# Reading a minibinder interface on SsrA-binding protein

A leucine on a β-strand lies in the middle of this binding site, with arginines and lysines around it. It belongs to the target, bacterial SsrA-binding protein, which works with tmRNA to rescue stalled ribosomes.

Target sequence: MSRDVATNKKARRDYHISDTYEAGIQLRGTEVKSIREGKVNISDAFVRIEQREAFLYGCDIQPWQAAGEYFQHRPKRARRLLLHKNEILKLAQATDEKGFTLPCLRMYFKGSRVKVEFGLGKGKSHSDQRQDMKKRVEMREAEREMARFNRK

Starting minibinder, 71 residues: MIEEMLKPFKEYAKKEGIEVSDDEYYNALKEVIEFLIENADYIDAWSEEDLMEFAIDEAVKYVLELWEAQQ

Predicted starting complex, target first:
Amino acid sequence: MSRDVATNKKARRDYHISDTYEAGIQLRGTEVKSIREGKVNISDAFVRIEQREAFLYGCDIQPWQAAGEYFQHRPKRARRLLLHKNEILKLAQATDEKGFTLPCLRMYFKGSRVKVEFGLGKGKSHSDQRQDMKKRVEMREAEREMARFNRK
Amino acid sequence: MIEEMLKPFKEYAKKEGIEVSDDEYYNALKEVIEFLIENADYIDAWSEEDLMEFAIDEAVKYVLELWEAQQ
């Protein structure tokens, strides 16, 4: 049974996500403990493919308060990801193109293992955001007009 | 083969004054290998050489991170 520990609503608002991918993430024991307490922020988190290696950047995992100073992790360290080899190759090619980003969308437990989900995203323009808002206003106006018509 | 792949990193560490025991390298390697086993479905298409390179690279990073935290 999987359970979300963190979700990135900012990324889904800011990007057109065409595909999603699941990855395993290399963690330290203190990081897993902080994640179990929900002390993780992925709002600025993203994936990079560097020389056929996948990394999660911008993921903030708070220090584990019970850990000694010598065993503490760095909150925003880059973390190695595991992906299928064909996915690494595909994403390396895709991210060489302009405008593609790999925002981290979710962090969750799948059984006892921490997983991340990230997307192949292209940034939304300001005009795209205005168009989405305009459609919602138009729907509300149409619903109001239908209600008025039906009364009469 | 493990010893030969670790040798350059051990020589670099010694040259830089980074004192890490063989046990620390092998304990870190064990943890990375356990991670790979736990996530075996992602690595079906990986060669043995790619898996070993991953494990050594991540183990060395972990050992260096622990050493730096103690300075």

All structures and binding outcomes here come from a structure prediction model, and none has been measured.

The binder meets that leucine, target L82, with helix 2, helix 3 and the loop between them. Each mutant is made from and compared with the reference, the best design so far, which at first is the starting design. Mutations are always in the binder.

## F35Y

What does a hydroxyl on F35, in helix 2, do?

Prediction: F35Y is expected to impair binding. F35 rests against target I25, Q26 and L82, whereas the mutant cannot be placed reliably. The hydroxyl may be too polar or bulky for this largely nonpolar patch.

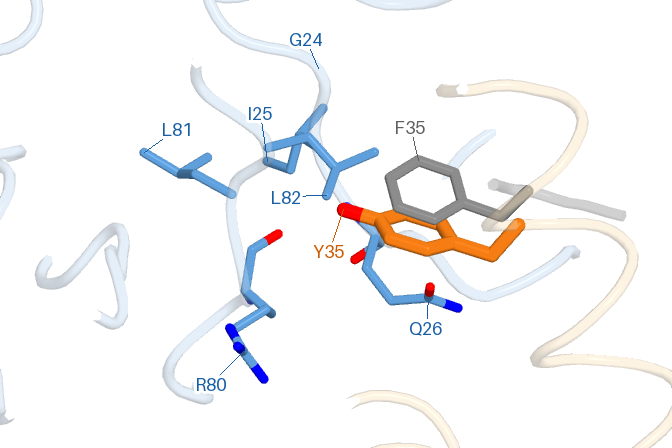
F35Y overlaid on the reference pose, with the old side chain gray, the new one orange and target residues, including I25, Q26 and L82, blue. The close-ups each come from a single predicted structure, whose polar contacts are dashed; the description keeps to bonds found in a majority of the models.

## F54K

How does lysine compare with phenylalanine at position 54, in helix 3?

Prediction: F54K impairs modelled binding. The ring lies against target R80 and L82, and without it no dependable complex emerges. Lysine probably covers the leucine poorly while bringing positive charge near the arginine.

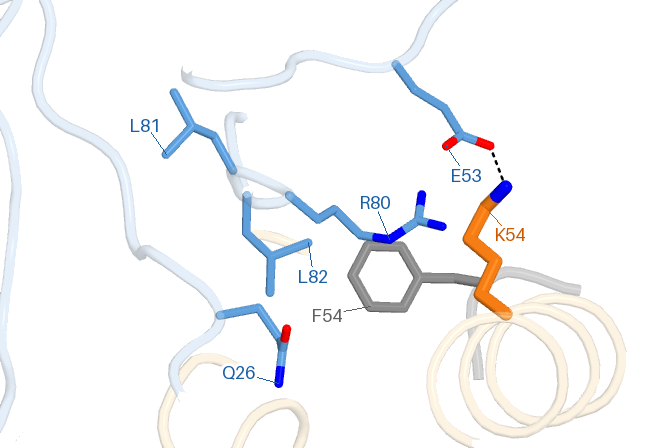
F54K beside target E53, R80 and L82.

## E65K

What follows from reversing the charge of E65, in helix 3?

Prediction: E65K is predicted to impair binding. The glutamate forms a salt bridge with target R28, while the mutant's placement is uncertain. Attraction has plausibly become repulsion.

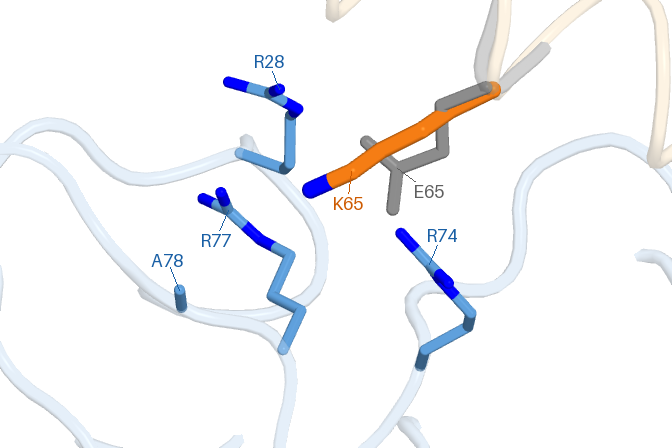
E65K superposed on the reference pose near target R28, R74 and R77.

## E65N

And if position 65 is neutral?

Prediction: E65N also impairs computed binding, again leaving the pose unresolved. Asparagine would not repel target R28, so losing the salt bridge seems costly in itself here.

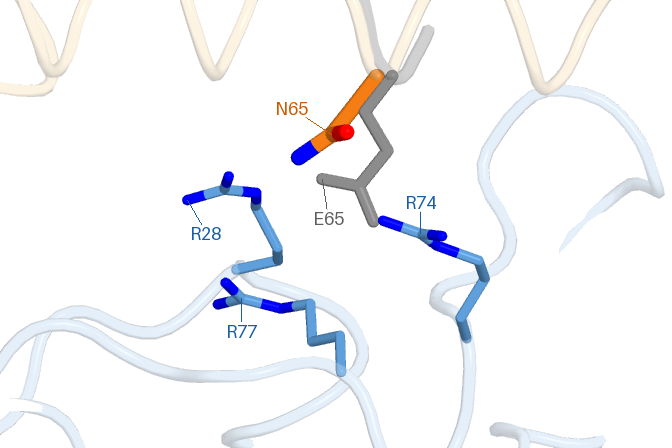
E65N overlaid on the reference pose with target R28, R74 and R77.

## Y62E

How does glutamate fare in place of Y62, in helix 3?

Prediction: Y62E is expected to impair binding. The tyrosine leans on target R28, and the mutant finds no convincing fit. An acid beside arginine looks attractive, but may not make up for the ring's packing surface.

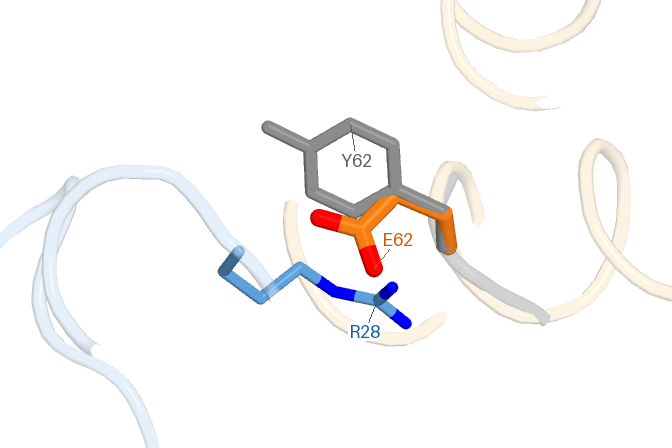
Y62E set on the reference pose beside target R28.

## Y62I

What about isoleucine at the same position?

Prediction: Y62I is predicted to improve binding and becomes the reference. I62 still packs against target R28, whose salt bridge passes from binder E65 to binder E31. Together with Y62E, this suggests that position 62 needs nonpolar surface, though not a ring, to meet the arginine's long side chain.

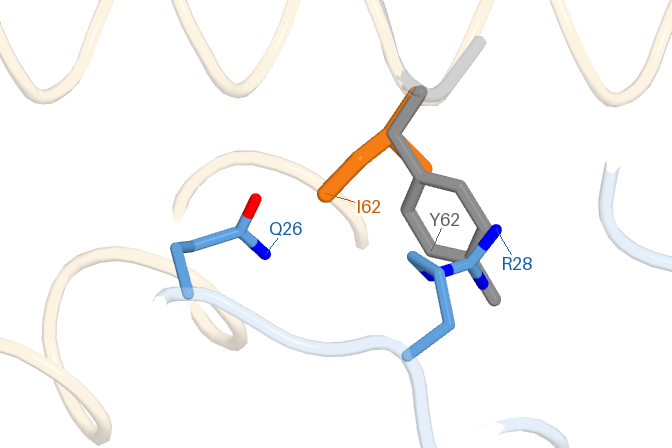
Y62I beside target R28, with the old binder overlaid on the new pose.

## F9Y and E58Y

What happens with tyrosines at position 9, in helix 1, and position 58, in helix 3?

Prediction: Together, F9Y and E58Y greatly impair modelled binding, and no trustworthy pose remains. F9 has no consistent contact with the target, whereas E58 packs against target R80 and pairs with its charge. Losing that pair is a plausible cause, but neither mutation is tested alone.

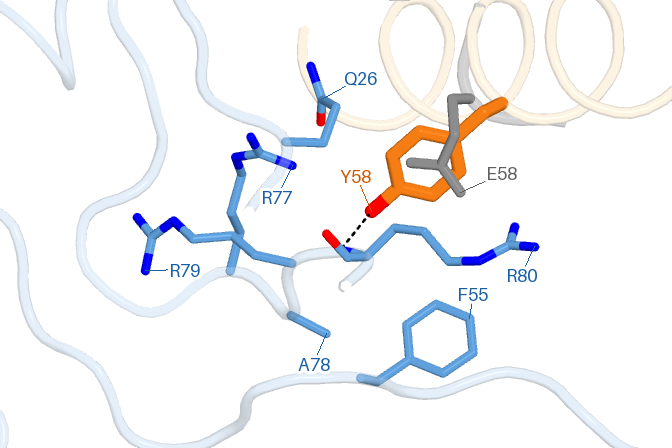
E58Y near target F55, R77 and R80.

## E38L and A45D

How does the binder respond to leucine at position 38, in helix 2, plus aspartate at position 45, in the loop?

Prediction: E38L with A45D is predicted to improve binding greatly, and both enter the reference. E38 makes a backbone hydrogen bond to target R113, whereas L38 packs against that residue. A45 only grazes target K85, but D45 nestles against H84 and K85 and hydrogen-bonds to the backbone of K85 and N86.

Aspartate is well suited to backbone NH groups at the start of a helix, which may be its role here. Binder Y42 and W46 also gain hydrogen bonds, to target H84 and L83 respectively. The improvement belongs to the mutations as a pair.

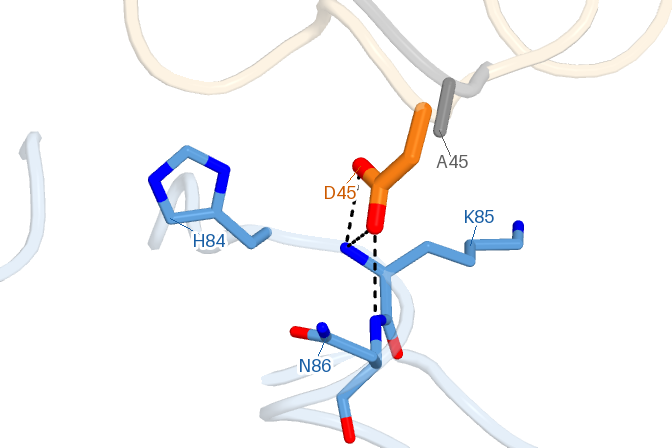
A45D with target H84, K85 and N86.

## W46T

What is the effect of threonine in place of the loop's tryptophan?

Prediction: W46T sharply impairs computed binding. W46 covers target L82 and K85 and hydrogen-bonds to the L83 backbone, while T46 hardly reaches K85. Binder L36 also loses contact with L82. Threonine appears too short to provide either the packing or the bond.

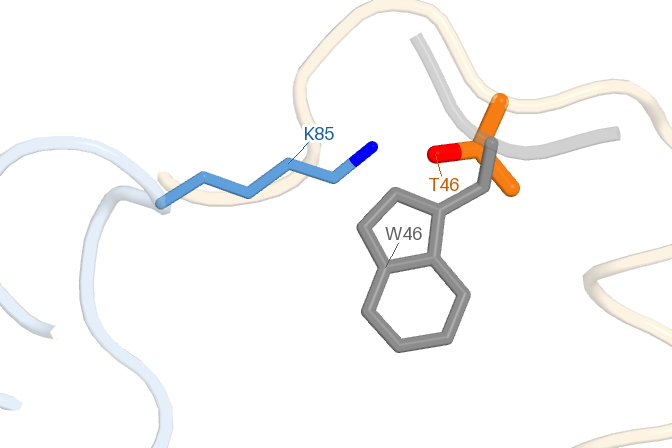
W46T near target K85, with the old binder superposed on the new pose.

## D45L

Does it matter whether loop position 45 holds aspartate or the similarly sized leucine?

Prediction: D45L is expected to impair binding severely. Leucine merely brushes target K85, and its side chain cannot make the hydrogen bonds to the K85 and N86 backbone. Binder W46 also loses its bond to target L83. Since L38 is still present, the aspartate seems important in its own right, perhaps anchoring the loop.

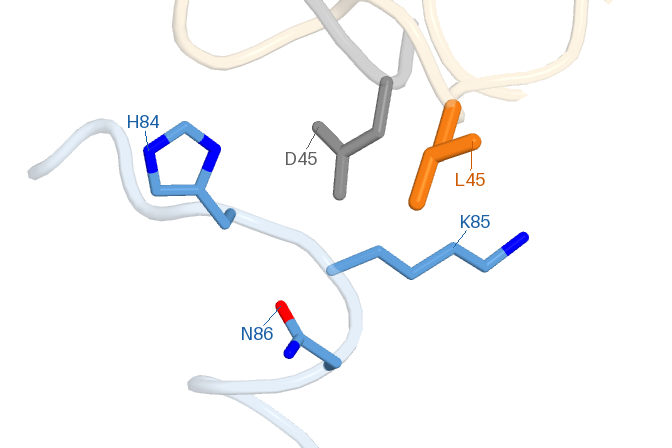
D45L alongside target H84, K85 and N86.

## D44Q

What does glutamine do in place of the neighboring loop aspartate?

Prediction: D44Q leaves predicted binding about the same, so the reference keeps D44. The aspartate only skims target H84, and glutamine makes no lasting contact. Elsewhere, binder D57 gains salt bridges with target R148 and R151, while binder Y42 loses its backbone hydrogen bond to H84. Side chain 44 probably contributes little.

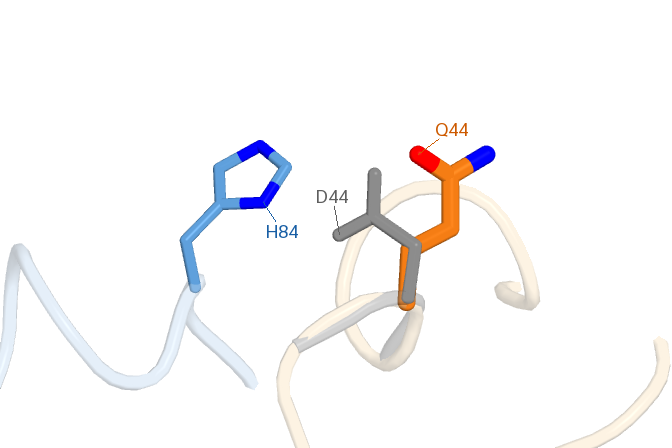
D44Q next to target H84.

## Y42S and L66Y

What comes of serine at position 42, in helix 2, with tyrosine at position 66, in helix 3?

Prediction: Y42S and L66Y jointly impair modelled binding. S42 keeps contact with target L82 and hydrogen bonds with H84 and K115, but lacks the tyrosine's bond to E22 and its packing against E22, A23 and L83. Position 66 trades a glancing contact with target F71 for one with R28. The missing ring at 42 is a likely explanation, although the mutations are not separated.

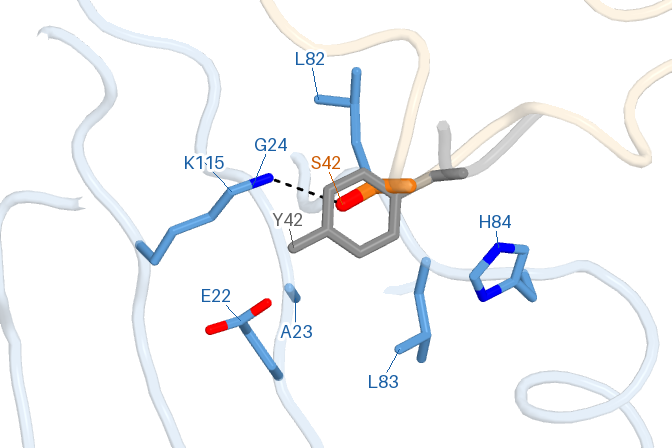
Y42S among target E22, A23, L82, L83, H84 and K115.

## L36W

How does a larger side chain at position 36, in helix 2, affect the interface?

Prediction: L36W is predicted to impair binding greatly. Like leucine, tryptophan touches target L82, and it adds a hydrogen bond to Q26. However, the binder shifts, its W46 leaves L82, and its Y42 loses the bond to target K115. The extra bulk probably unseats these neighbors.

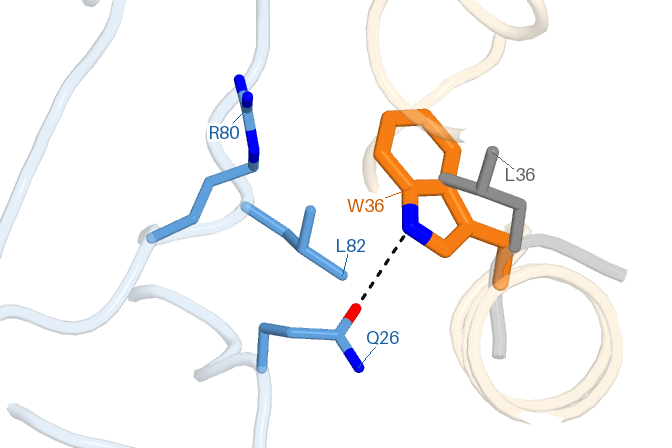
L36W with target Q26, R80 and L82, the old binder overlaid on the new pose.

## E65K with L38, D45 and I62

How does charge reversal at position 65 behave in the current reference?

Prediction: Here E65K severely impairs computed binding. In this reference E65 again forms a salt bridge with target R28 and also lies against F71, while the mutant has no reliable pose. Lysine still appears mismatched with the arginine.

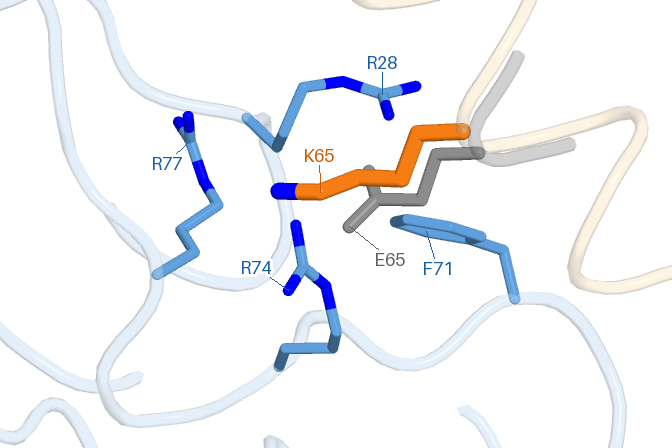
E65K placed on the reference pose near target R28, F71, R74 and R77.

## D41E

What does lengthening the acid at position 41, in helix 2, change?

Prediction: D41E is expected to improve binding, and the reference takes it on. D41 makes only faint contact with target H84 and R113, whereas E41 forms salt bridges with R113 and K115. The added reach apparently outweighs sitting near the negative charge of target E22.

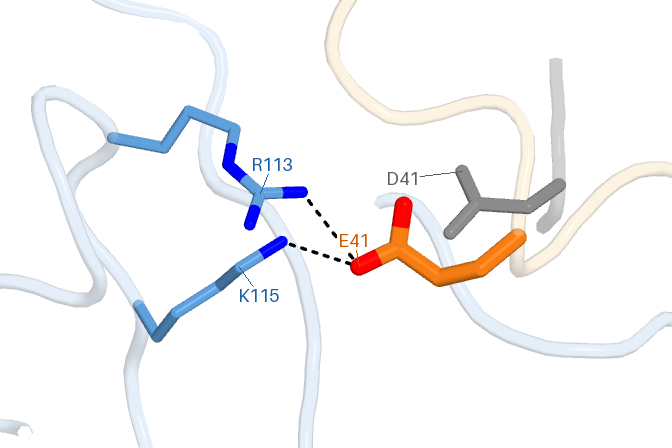
D41E with target R113 and K115, the old binder superposed on the new pose.

## I43V

And what does shortening I43, in the loop, by one carbon change?

Prediction: I43V impairs predicted binding. Isoleucine sits against target L82, which valine scarcely reaches, and binder D45 loses its hydrogen bond to the target N86 backbone. A small packing gap may loosen the loop.

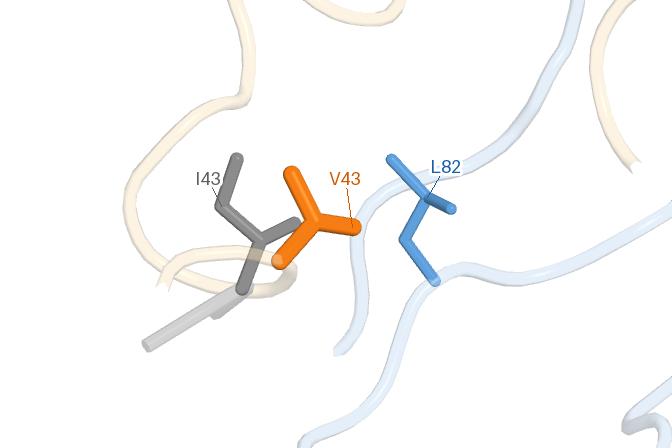
I43V beside target L82.

## The best design

The highest-ranked design carries E38L, D41E, A45D and Y62I. It is predicted to bind far better than the starting design, with a confidently modelled interface.

Final sequence: MIEEMLKPFKEYAKKEGIEVSDDEYYNALKEVIEFLILNAEYIDDWSEEDLMEFAIDEAVKIVLELWEAQQ

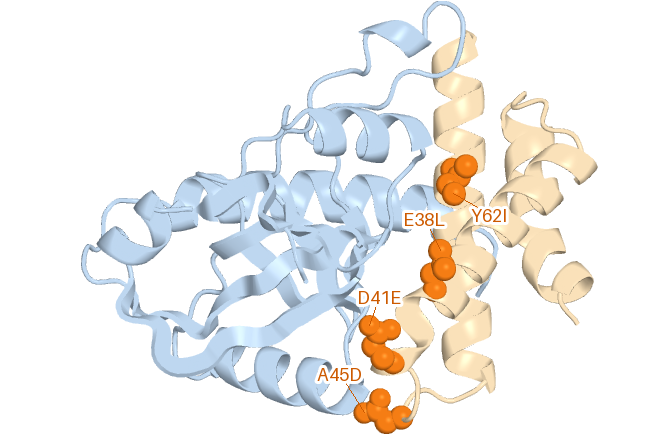
The whole final complex, with the target pale blue, the binder pale orange and side chains that differ from the start as orange spheres.

## What this target wants

The predictions favor closely fitted nonpolar side chains around target L82, supplied by binder F35, L36, I43, W46 and F54. Nearby, they favor aspartate at 45 and tryptophan at 46, which both hydrogen-bond to the target backbone, and probably tyrosine at 42.

Around that center, the models prefer acids that reach the target's basic residues: binder E41 for R113 and K115, E65 for R28 and, less certainly, E58 for R80. Target R28 also suits nonpolar packing from isoleucine at 62. Leucine at 38 is supported only as part of a pair, and position 44 tolerates glutamine.

The predictions argue against a hydroxyl on ring 35, tryptophan's bulk at 36, smaller side chains at 43 or 46, leucine at 45, lysine at 54, glutamate at 62, and removing or reversing the negative charge at 65.